The target is a eukaryotic cyclin-dependent kinases regulatory subunit.

Target sequence: MGEDEGSKQIYYSDKYFDEQYEYRHVTLPRELLKQVPKTHLMSEEEWRSLGVQQSLGWVHYMIHEPEPHILLFRRPLSKDEQK

Starting antibody Fv, numbered sequentially along each chain: VH: EVTLKESGPALVKPTQTLTLTCTFSGFSLSESLVGVGWIRQPPGKALEWLANILGSGAKHYNPSLKNRLTISKDTSKNQVVLTMTNMDPVDTATYYCARGIPSLHDVWGQGTMVTVSS VL: DIQMTQSPSSLSASVGDRVTITCLASYDFDEILAWYQQKPGKAPKLLIYAASTLQSGVPSRFSGSGSGTDYTLTISSLQPEDFATYYCQQYADRPLTFGGGTKVEIK

Predicted starting complex, target first:
């Protein structure tokens, strides 16, 4: 075990926002890199099968080409959360 | 037009603390997937990654430099600051800052040469 | 730490030559690898990311290939401006690590 023990876990970012959506990104550990599709956005079933655990409504909306194991998620803000 | 520029002292005495500032334009650290990294290169030698800080505030350090490094950001000023304690002549190098997206360093500053000697 | 072993450490070549530089990783990081060019007194310039994707503005004579632990940078026909030092770097896992460099010199 090296000093990189934190890199062996799935990392969940804090949320960030625009006027319509909340966003987060989820970073998969190196051991899961080959399981990430590079050519399609994952369904909820697919990213849950990789071990990502988050509430309903999150959509994998973009592939980050330089580092595809960083999964980019968004979901719509409710009307009360929209300014 | 993304640019970064390093600033700090050219000469540091052994045991002193080095403080380097990266001032950048064309992007903002308000974005959580963007960051700034520091890389150094001793004269005639290979590149060595030192640290990064992301827009989220996440900080990462090269463990070989064990508690000598501190990185911070000022998002409103488009600045990142690296502090390196207990400087030694072997730390003589050109120090670069670079934009990360987040780990790939796609745009680099010109670098600043830091000499550590008595 | 992922160790990056780059070979050769230096080579001499003529304009027009095909040049191949290799980078061997201590373990597989699924092609999350970059190649940089560095000229004396200048900052590194990104050439290739994700093992084979050419950075915008980089001439097509540069190409990257490889998978697993073995990666290659190829310059198909060496030009005068290509005499430089080249570095590979993995950016999949911290600490980010560079190869030792390959200096390409005029024969």
């Amino acid at each position: 075990m090296g000093e990189d023990e934190g890199s062996k876990q799935i990392y969940y970012s804090d949320k960030y926002f625009d006027e319509q959506y909340e966003y987060r990104h989820v970073t998969l550990p190196r051991e899961l890199l080959k399981q990430v599709p590079k050519t399609h956005l994952m369904s909820e079933e697919e990213w849950r099968s990789l071990g990502v655990q988050q509430s309903l409504g999150w959509v994998h909306y973009m592939i980050h080409e330089p580092e595809p194991h960083i999964l980019l998620f968004r979901r719509p803000l409710s009307k009360d959360e929209q300014k | 037009e993304v640019t970064l520029k390093e600033s700090g002292p050219a000469l540091v005495k052994p045991t002193q603390t080095l403080t380097l500032t990266c001032t950048f334009s064309g992007f903002s650290l308000s974005e959580s997937l963007v960051g700034v990294g520091w890389i150094r290169q001793p004269p005639g030698k290979a590149l060595e990654w030192l640290a990064n800080i992301l827009g989220s505030g996440a900080k990462h350090y090269n463990p070989s430099l064990k508690n000598r490094l501190t990185i911070s950001k000022d998002t409103s000023k488009n600045q990142v600051v690296l502090t390196m304690t207990n400087m030694d002549p072997v730390d003589t190098a050109t120090y670069y800052c670079a934009r990360g997206i987040p780990s790939l360093h796609d745009v680099w500053g010109q670098g600043t040469m830091v000499t550590v000697s008595s | 730490d992922i160790q990056m072993t780059q070979s050769p450490s230096s080579l001499s070549a003529s304009v027009g030559d095909r040049v191949t530089i290799t980078c061997l990783a201590s373990y597989d990081f699924d092609e999350i690898l970059a190649w940089y060019q560095q000229k004396p007194g200048k900052a590194p310039k990104l050439l290739i990311y994700a093992a084979s994707t050419l950075q915008s503005g980089v001439p097509s004579r540069f190409s990257g290939s490889g998978s697993g632990t073995d990666y290659t940078l190829t310059i198909s026909s060496l030009q005068p401006e290509d005499f430089a030092t080249y570095y590979c770097q993995q950016y999949a896992d911290r600490p980010l690590t560079f190869g030792g460099g390959t200096k390409v010199e005029i024969k």

The structures and binding effects described here may be plausible, but they are computed rather than measured.

## Round 1: VH position 33

VH L33->V, in CDR-H1, is predicted to bind worse than the start, which remains the working design. The leucine rests against target strand residues H25 and L72, while the valine variant cannot be placed reliably. Valine may be too short to reach this surface.

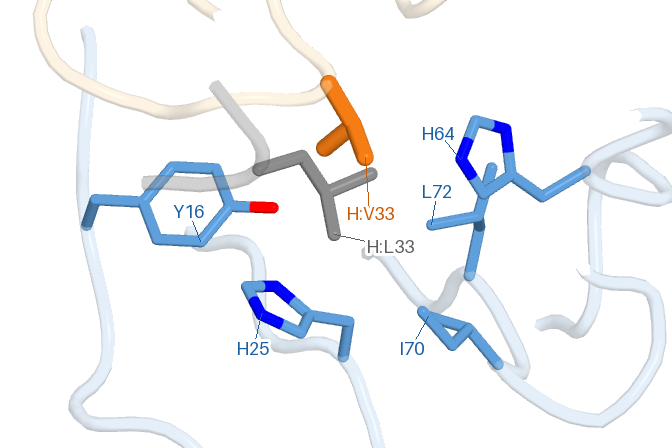
VH L33->V near target H25 and L72, with the old side chain in gray, the new one in orange and target residues in blue. Each close-up shows one of several predicted models, with close polar atoms joined by dashes; the text counts only contacts that most of the models share.

## Round 2: VL position 91

VL Y91->L, in CDR-L3, outperforms the working design in silico and is carried forward. Tyrosine hydrogen-bonds to the backbone of target P66 and lies against target E67, whereas leucine only grazes target E67 and H69.

The benefit may therefore arise nearby. VL I2 now meets target R30, VL Y27 hydrogen-bonds to that residue's backbone, and VL D28 packs against target K34, although VL D30 loses touch with target L33.

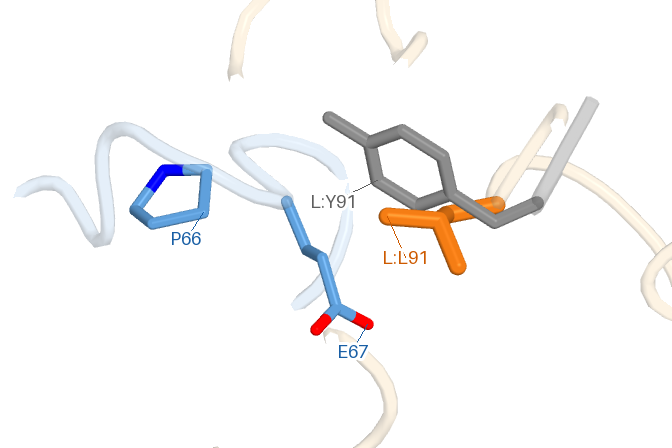
VL Y91->L beside target P66 and E67.

## Round 3: VL position 95

VL P95->L, in CDR-L3, is predicted to be severely damaging and is dropped. The proline has no lasting contact with the target, yet without it the binding arrangement becomes uncertain. Its ring restricts the backbone and may hold the loop in shape.

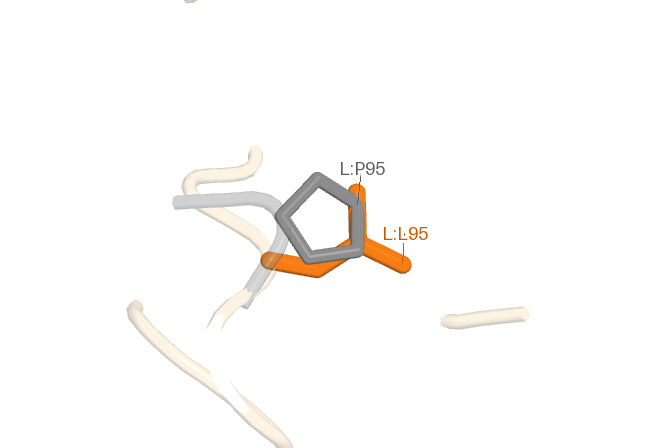
VL P95->L overlaid on the earlier design's pose, with no target residue near enough to draw.

## Round 4: VL position 28

With VL D28->E, in CDR-L1, the antibody is expected to be a much weaker binder, so aspartate stays. It packs against target K34 and forms a salt bridge with it. Glutamate keeps the charge but yields no dependable model of the complex, suggesting that side-chain length matters here.

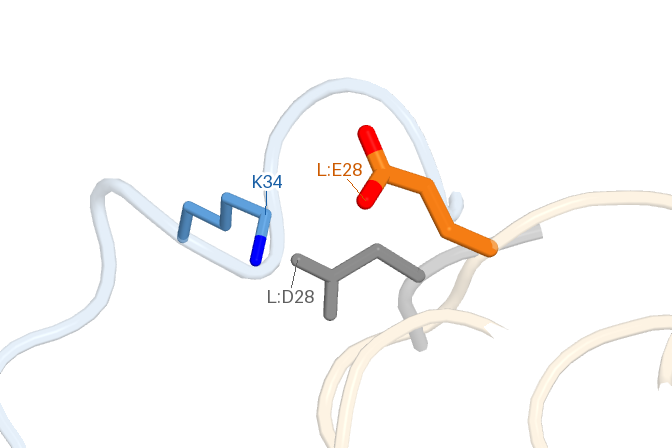
VL D28->E next to target K34.

## Round 5: VH position 104

VH L104->I, in CDR-H3, underperforms in silico and is set aside. Leucine sits against target P66 and makes a backbone hydrogen bond to target E67. The variant's placement is uncertain, but branching closer to the backbone may suit this loop poorly.

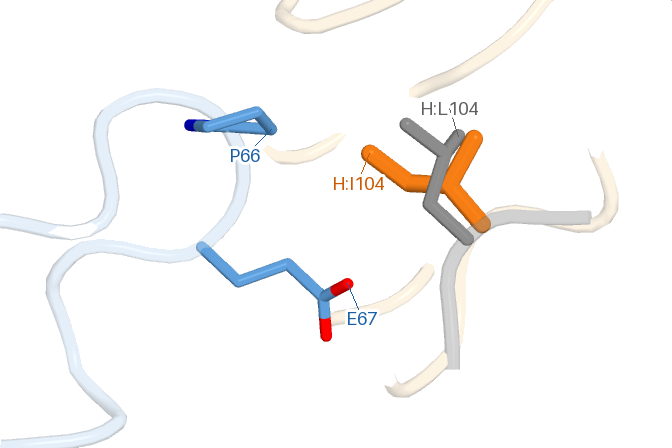
VH L104->I with target P66 and E67.

## Round 6: VL position 27

VL Y27->F, in CDR-L1, is predicted to be tolerated, with binding about unchanged, and the working design keeps tyrosine. Removing the hydroxyl costs the hydrogen bond to the backbone of target R30, but the ring still lies against that residue. The packing seems to matter more than the bond.

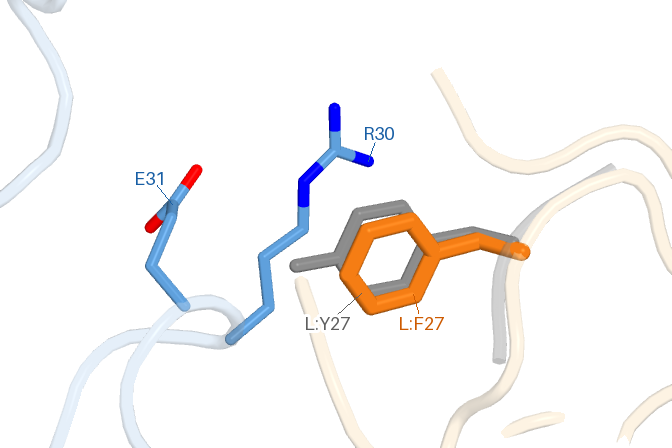
VL Y27->F near target R30 and E31.

## Round 7: VH position 102

VH P102->L, in CDR-H3, is predicted to be highly advantageous and joins the working design. Proline contacts target I70, and leucine extends that contact to target H25 and H64, probably filling space left open before. Elsewhere, VH L33 and S56 settle against target Y16, and VH H60 against target Y11.

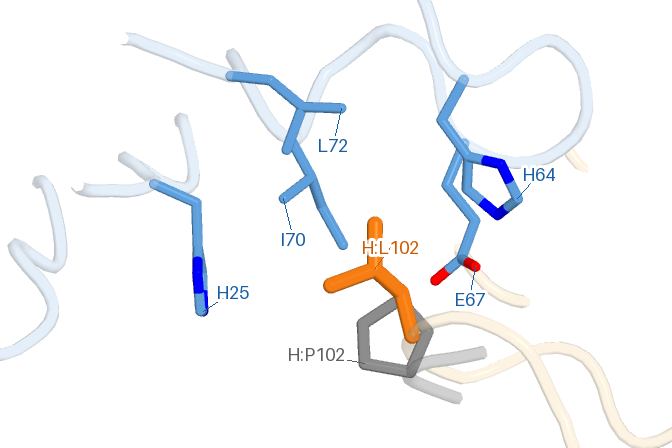
VH P102->L among target H25, H64, E67, I70 and L72.

## Round 8: VL position 93

VL D93->L, in CDR-L3, is predicted to bind far worse and is discarded. Aspartate touches target S7 and R30 and forms a salt bridge with the arginine. Leucine keeps only the packing against target R30, and VL I32 also parts from target L33. Nonpolar contact is apparently a poor substitute for the charge pair.

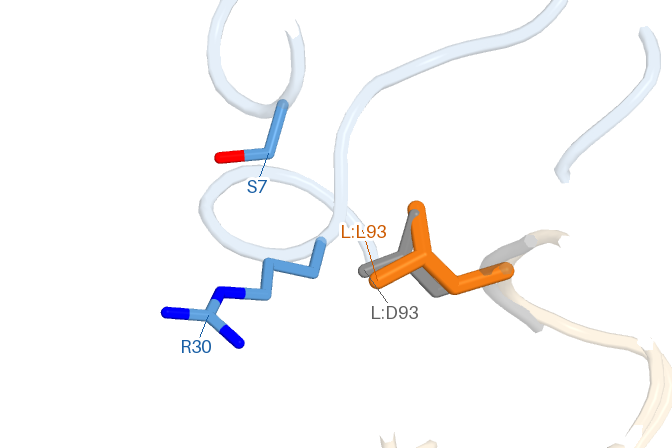
VL D93->L beside target S7 and R30.

## Round 9: VL position 28

VL D28->S underperforms heavily in silico and is not kept. Serine only brushes target K34 and cannot form the salt bridge, while VH L33 loses contact with target Y16. Taken with the glutamate variant, this suggests that the position needs both a negative charge and aspartate's short reach.

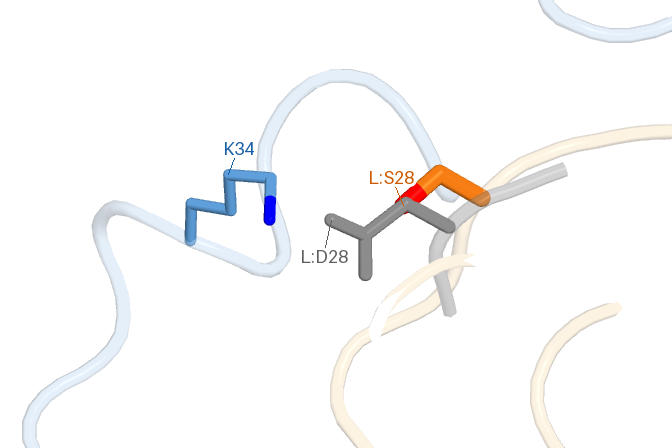
VL D28->S next to target K34.

## Round 10: VH position 103

VH S103->L, in CDR-H3, is expected to give a weaker binder, so serine remains. Leucine preserves the backbone hydrogen bond to target E67 and reaches target I70, but gives up serine's additional hydrogen bond to the glutamate.

Packing also disappears between VH H60 and target Y11, VH L102 and target H25, and VL L91 and target E67. A small polar residue seems to fit better among these neighbors.

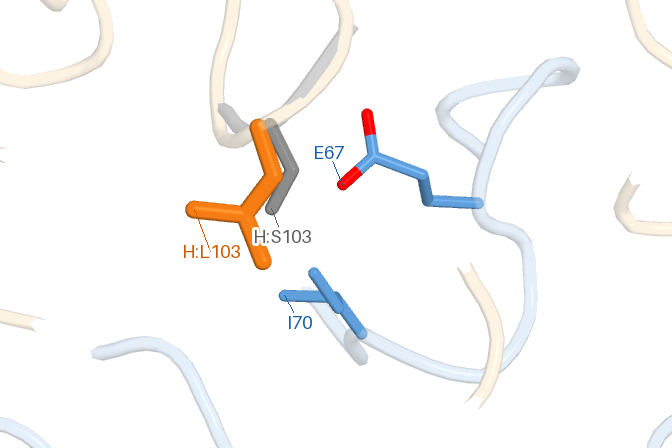
VH S103->L with target E67 and I70.

## Round 11: VL position 30

VL D30->L, in CDR-L1, is predicted to be damaging and is left out. The backbone hydrogen bond to target K38 survives, but the salt bridge to it is lost, and packing moves from target K34 to target L33 and K38.

Elsewhere, VL I32 shifts from target L33 to E67, VH L33 gains target H25, and VH H60 leaves target Y11. The new packing probably fails to repay the lost charge pair.

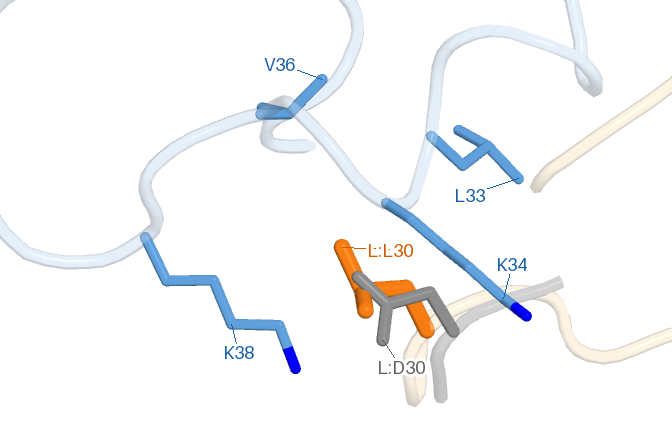
VL D30->L near target L33, K34, V36 and K38.

## Round 12: VL position 29

With VL F29->I, in CDR-L1, the antibody is predicted to bind better and becomes the working design. Both side chains only skim target L33, so direct contact does not explain the result.

The loop may instead sit more favorably. VL D30 gains packing against target L33, and VL I32 against target E67, though VL Y27 loses its hydrogen bond to the backbone of target R30.

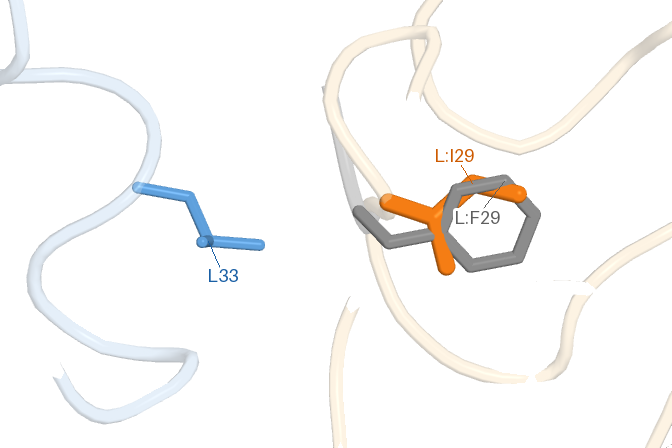
VL F29->I beside target L33.

## Round 13: VL position 94

VL R94->K, in CDR-L3, is predicted to bind about as well as the working design, which retains arginine. Neither side chain engages the target consistently, and both are positive, which may be why the swap matters little.

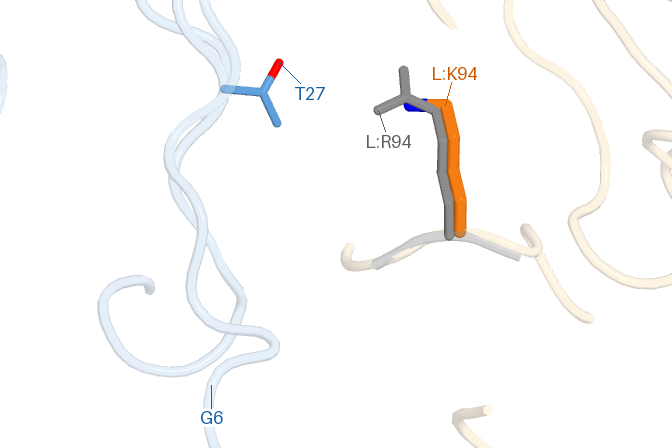
VL R94->K with target G6 and T27.

## Round 14: VL position 27

VL Y27->R is expected to make a far weaker binder and is rejected. Arginine still lies against target R30, but brings a positive charge close to it. VL I2 loses contact with target R30, as does VH H60 with target Y11. Repulsion is a likely cause, since neutral phenylalanine is tolerated here.

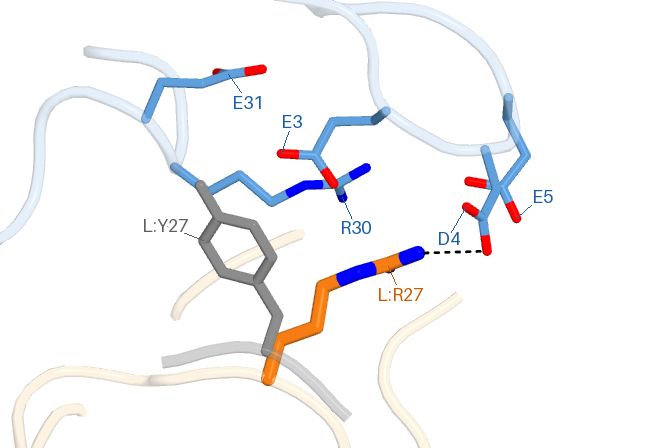
VL Y27->R near target E3, D4, E5, R30 and E31.

## Round 15: VH position 102

VH L102->W underperforms by a wide margin in silico, so leucine stays. Tryptophan keeps the contacts with target H25, H64 and I70 and adds target L72. Meanwhile, VH L33 trades target Y16 for M62, and VH H60 loses target Y11. The site appears to have room for more than proline, but a bulky indole may disturb the surrounding fit.

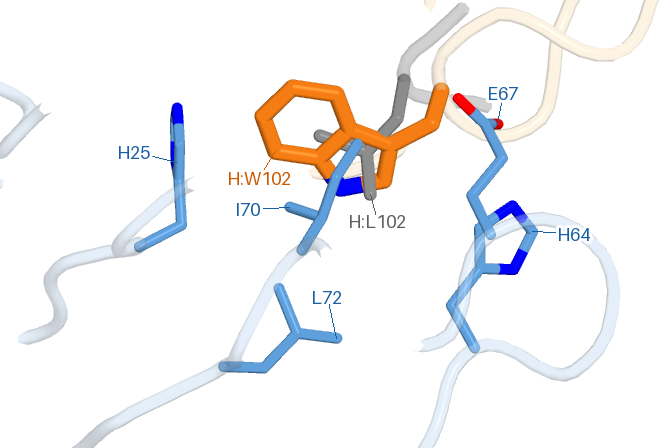
VH L102->W among target H25, H64, E67, I70 and L72.

## Round 16: VL position 30

VL D30->W is predicted to bind worse and is not adopted. Tryptophan retains the packing against target L33 and K34 and the backbone hydrogen bond to target K38, and spreads over target V36, K38 and P68. However, aspartate's salt bridges to target K34 and K38 vanish. As with leucine here, broader contact seems to be worth less than complementary charge.

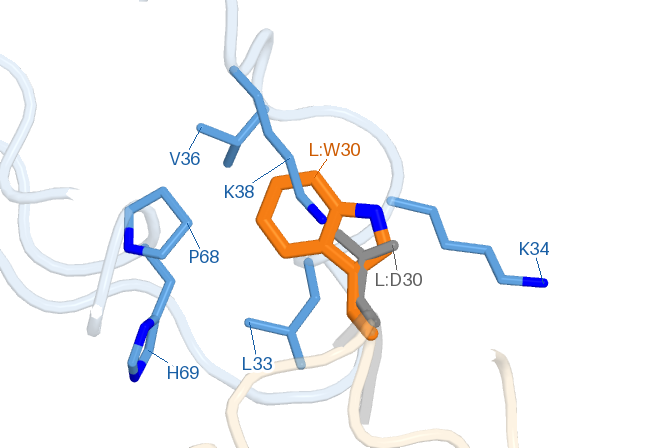
VL D30->W near target L33, K34, V36, K38, P68 and H69.

## The final design and what the target favors

The best design in the series carries VL Y91->L + VH P102->L + VL F29->I and is predicted to bind far better than the start, with a confidently modelled interface.

Final sequence: VH: EVTLKESGPALVKPTQTLTLTCTFSGFSLSESLVGVGWIRQPPGKALEWLANILGSGAKHYNPSLKNRLTISKDTSKNQVVLTMTNMDPVDTATYYCARGILSLHDVWGQGTMVTVSS VL: DIQMTQSPSSLSASVGDRVTITCLASYDIDEILAWYQQKPGKAPKLLIYAASTLQSGVPSRFSGSGSGTDYTLTISSLQPEDFATYYCQQLADRPLTFGGGTKVEIK

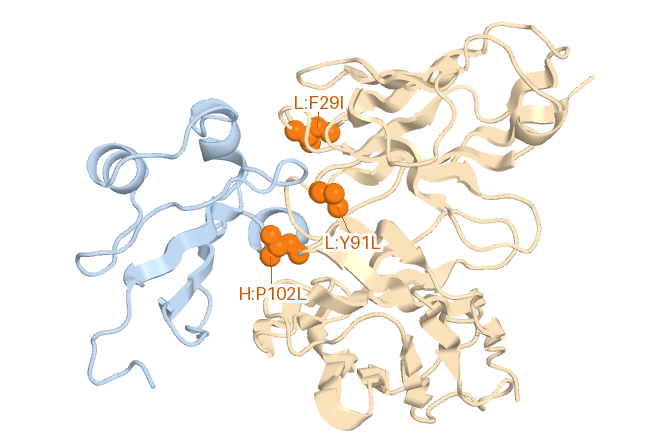
The whole final complex, with the target in pale blue, the binder in pale orange and the side chains from VL Y91->L + VH P102->L + VL F29->I as orange spheres.

The predictions favor acidic side chains opposite the target's basic helix and the nearby loop. VL D93 pairs with target R30, VL D28 with target K34, and VL D30 with target K34 and K38. They also favor a neutral aromatic ring at VL 27, beside target R30. At VL 29 and 91, isoleucine and leucine do better than the starting aromatics, perhaps by helping their neighbors settle.

In CDR-H3, the predictions favor leucine at VH 102 against target H25, H64 and I70, a hydrogen-bonding serine at VH 103 for target E67, and leucine at VH 104 on target P66. Leucine is also preferred to valine at VH 33, which ends up against target Y16 and L72.

The changes to avoid, by these predictions, are removing those aspartates, lengthening VL D28, placing a positive charge at VL 27, and replacing VL P95 with leucine. So are beta-branched residues at VH 33 and 104 and excess bulk at VH 102 and 103. A side chain that touches more of this target can still be expected to bind worse if it costs a salt bridge or its neighbors' contacts.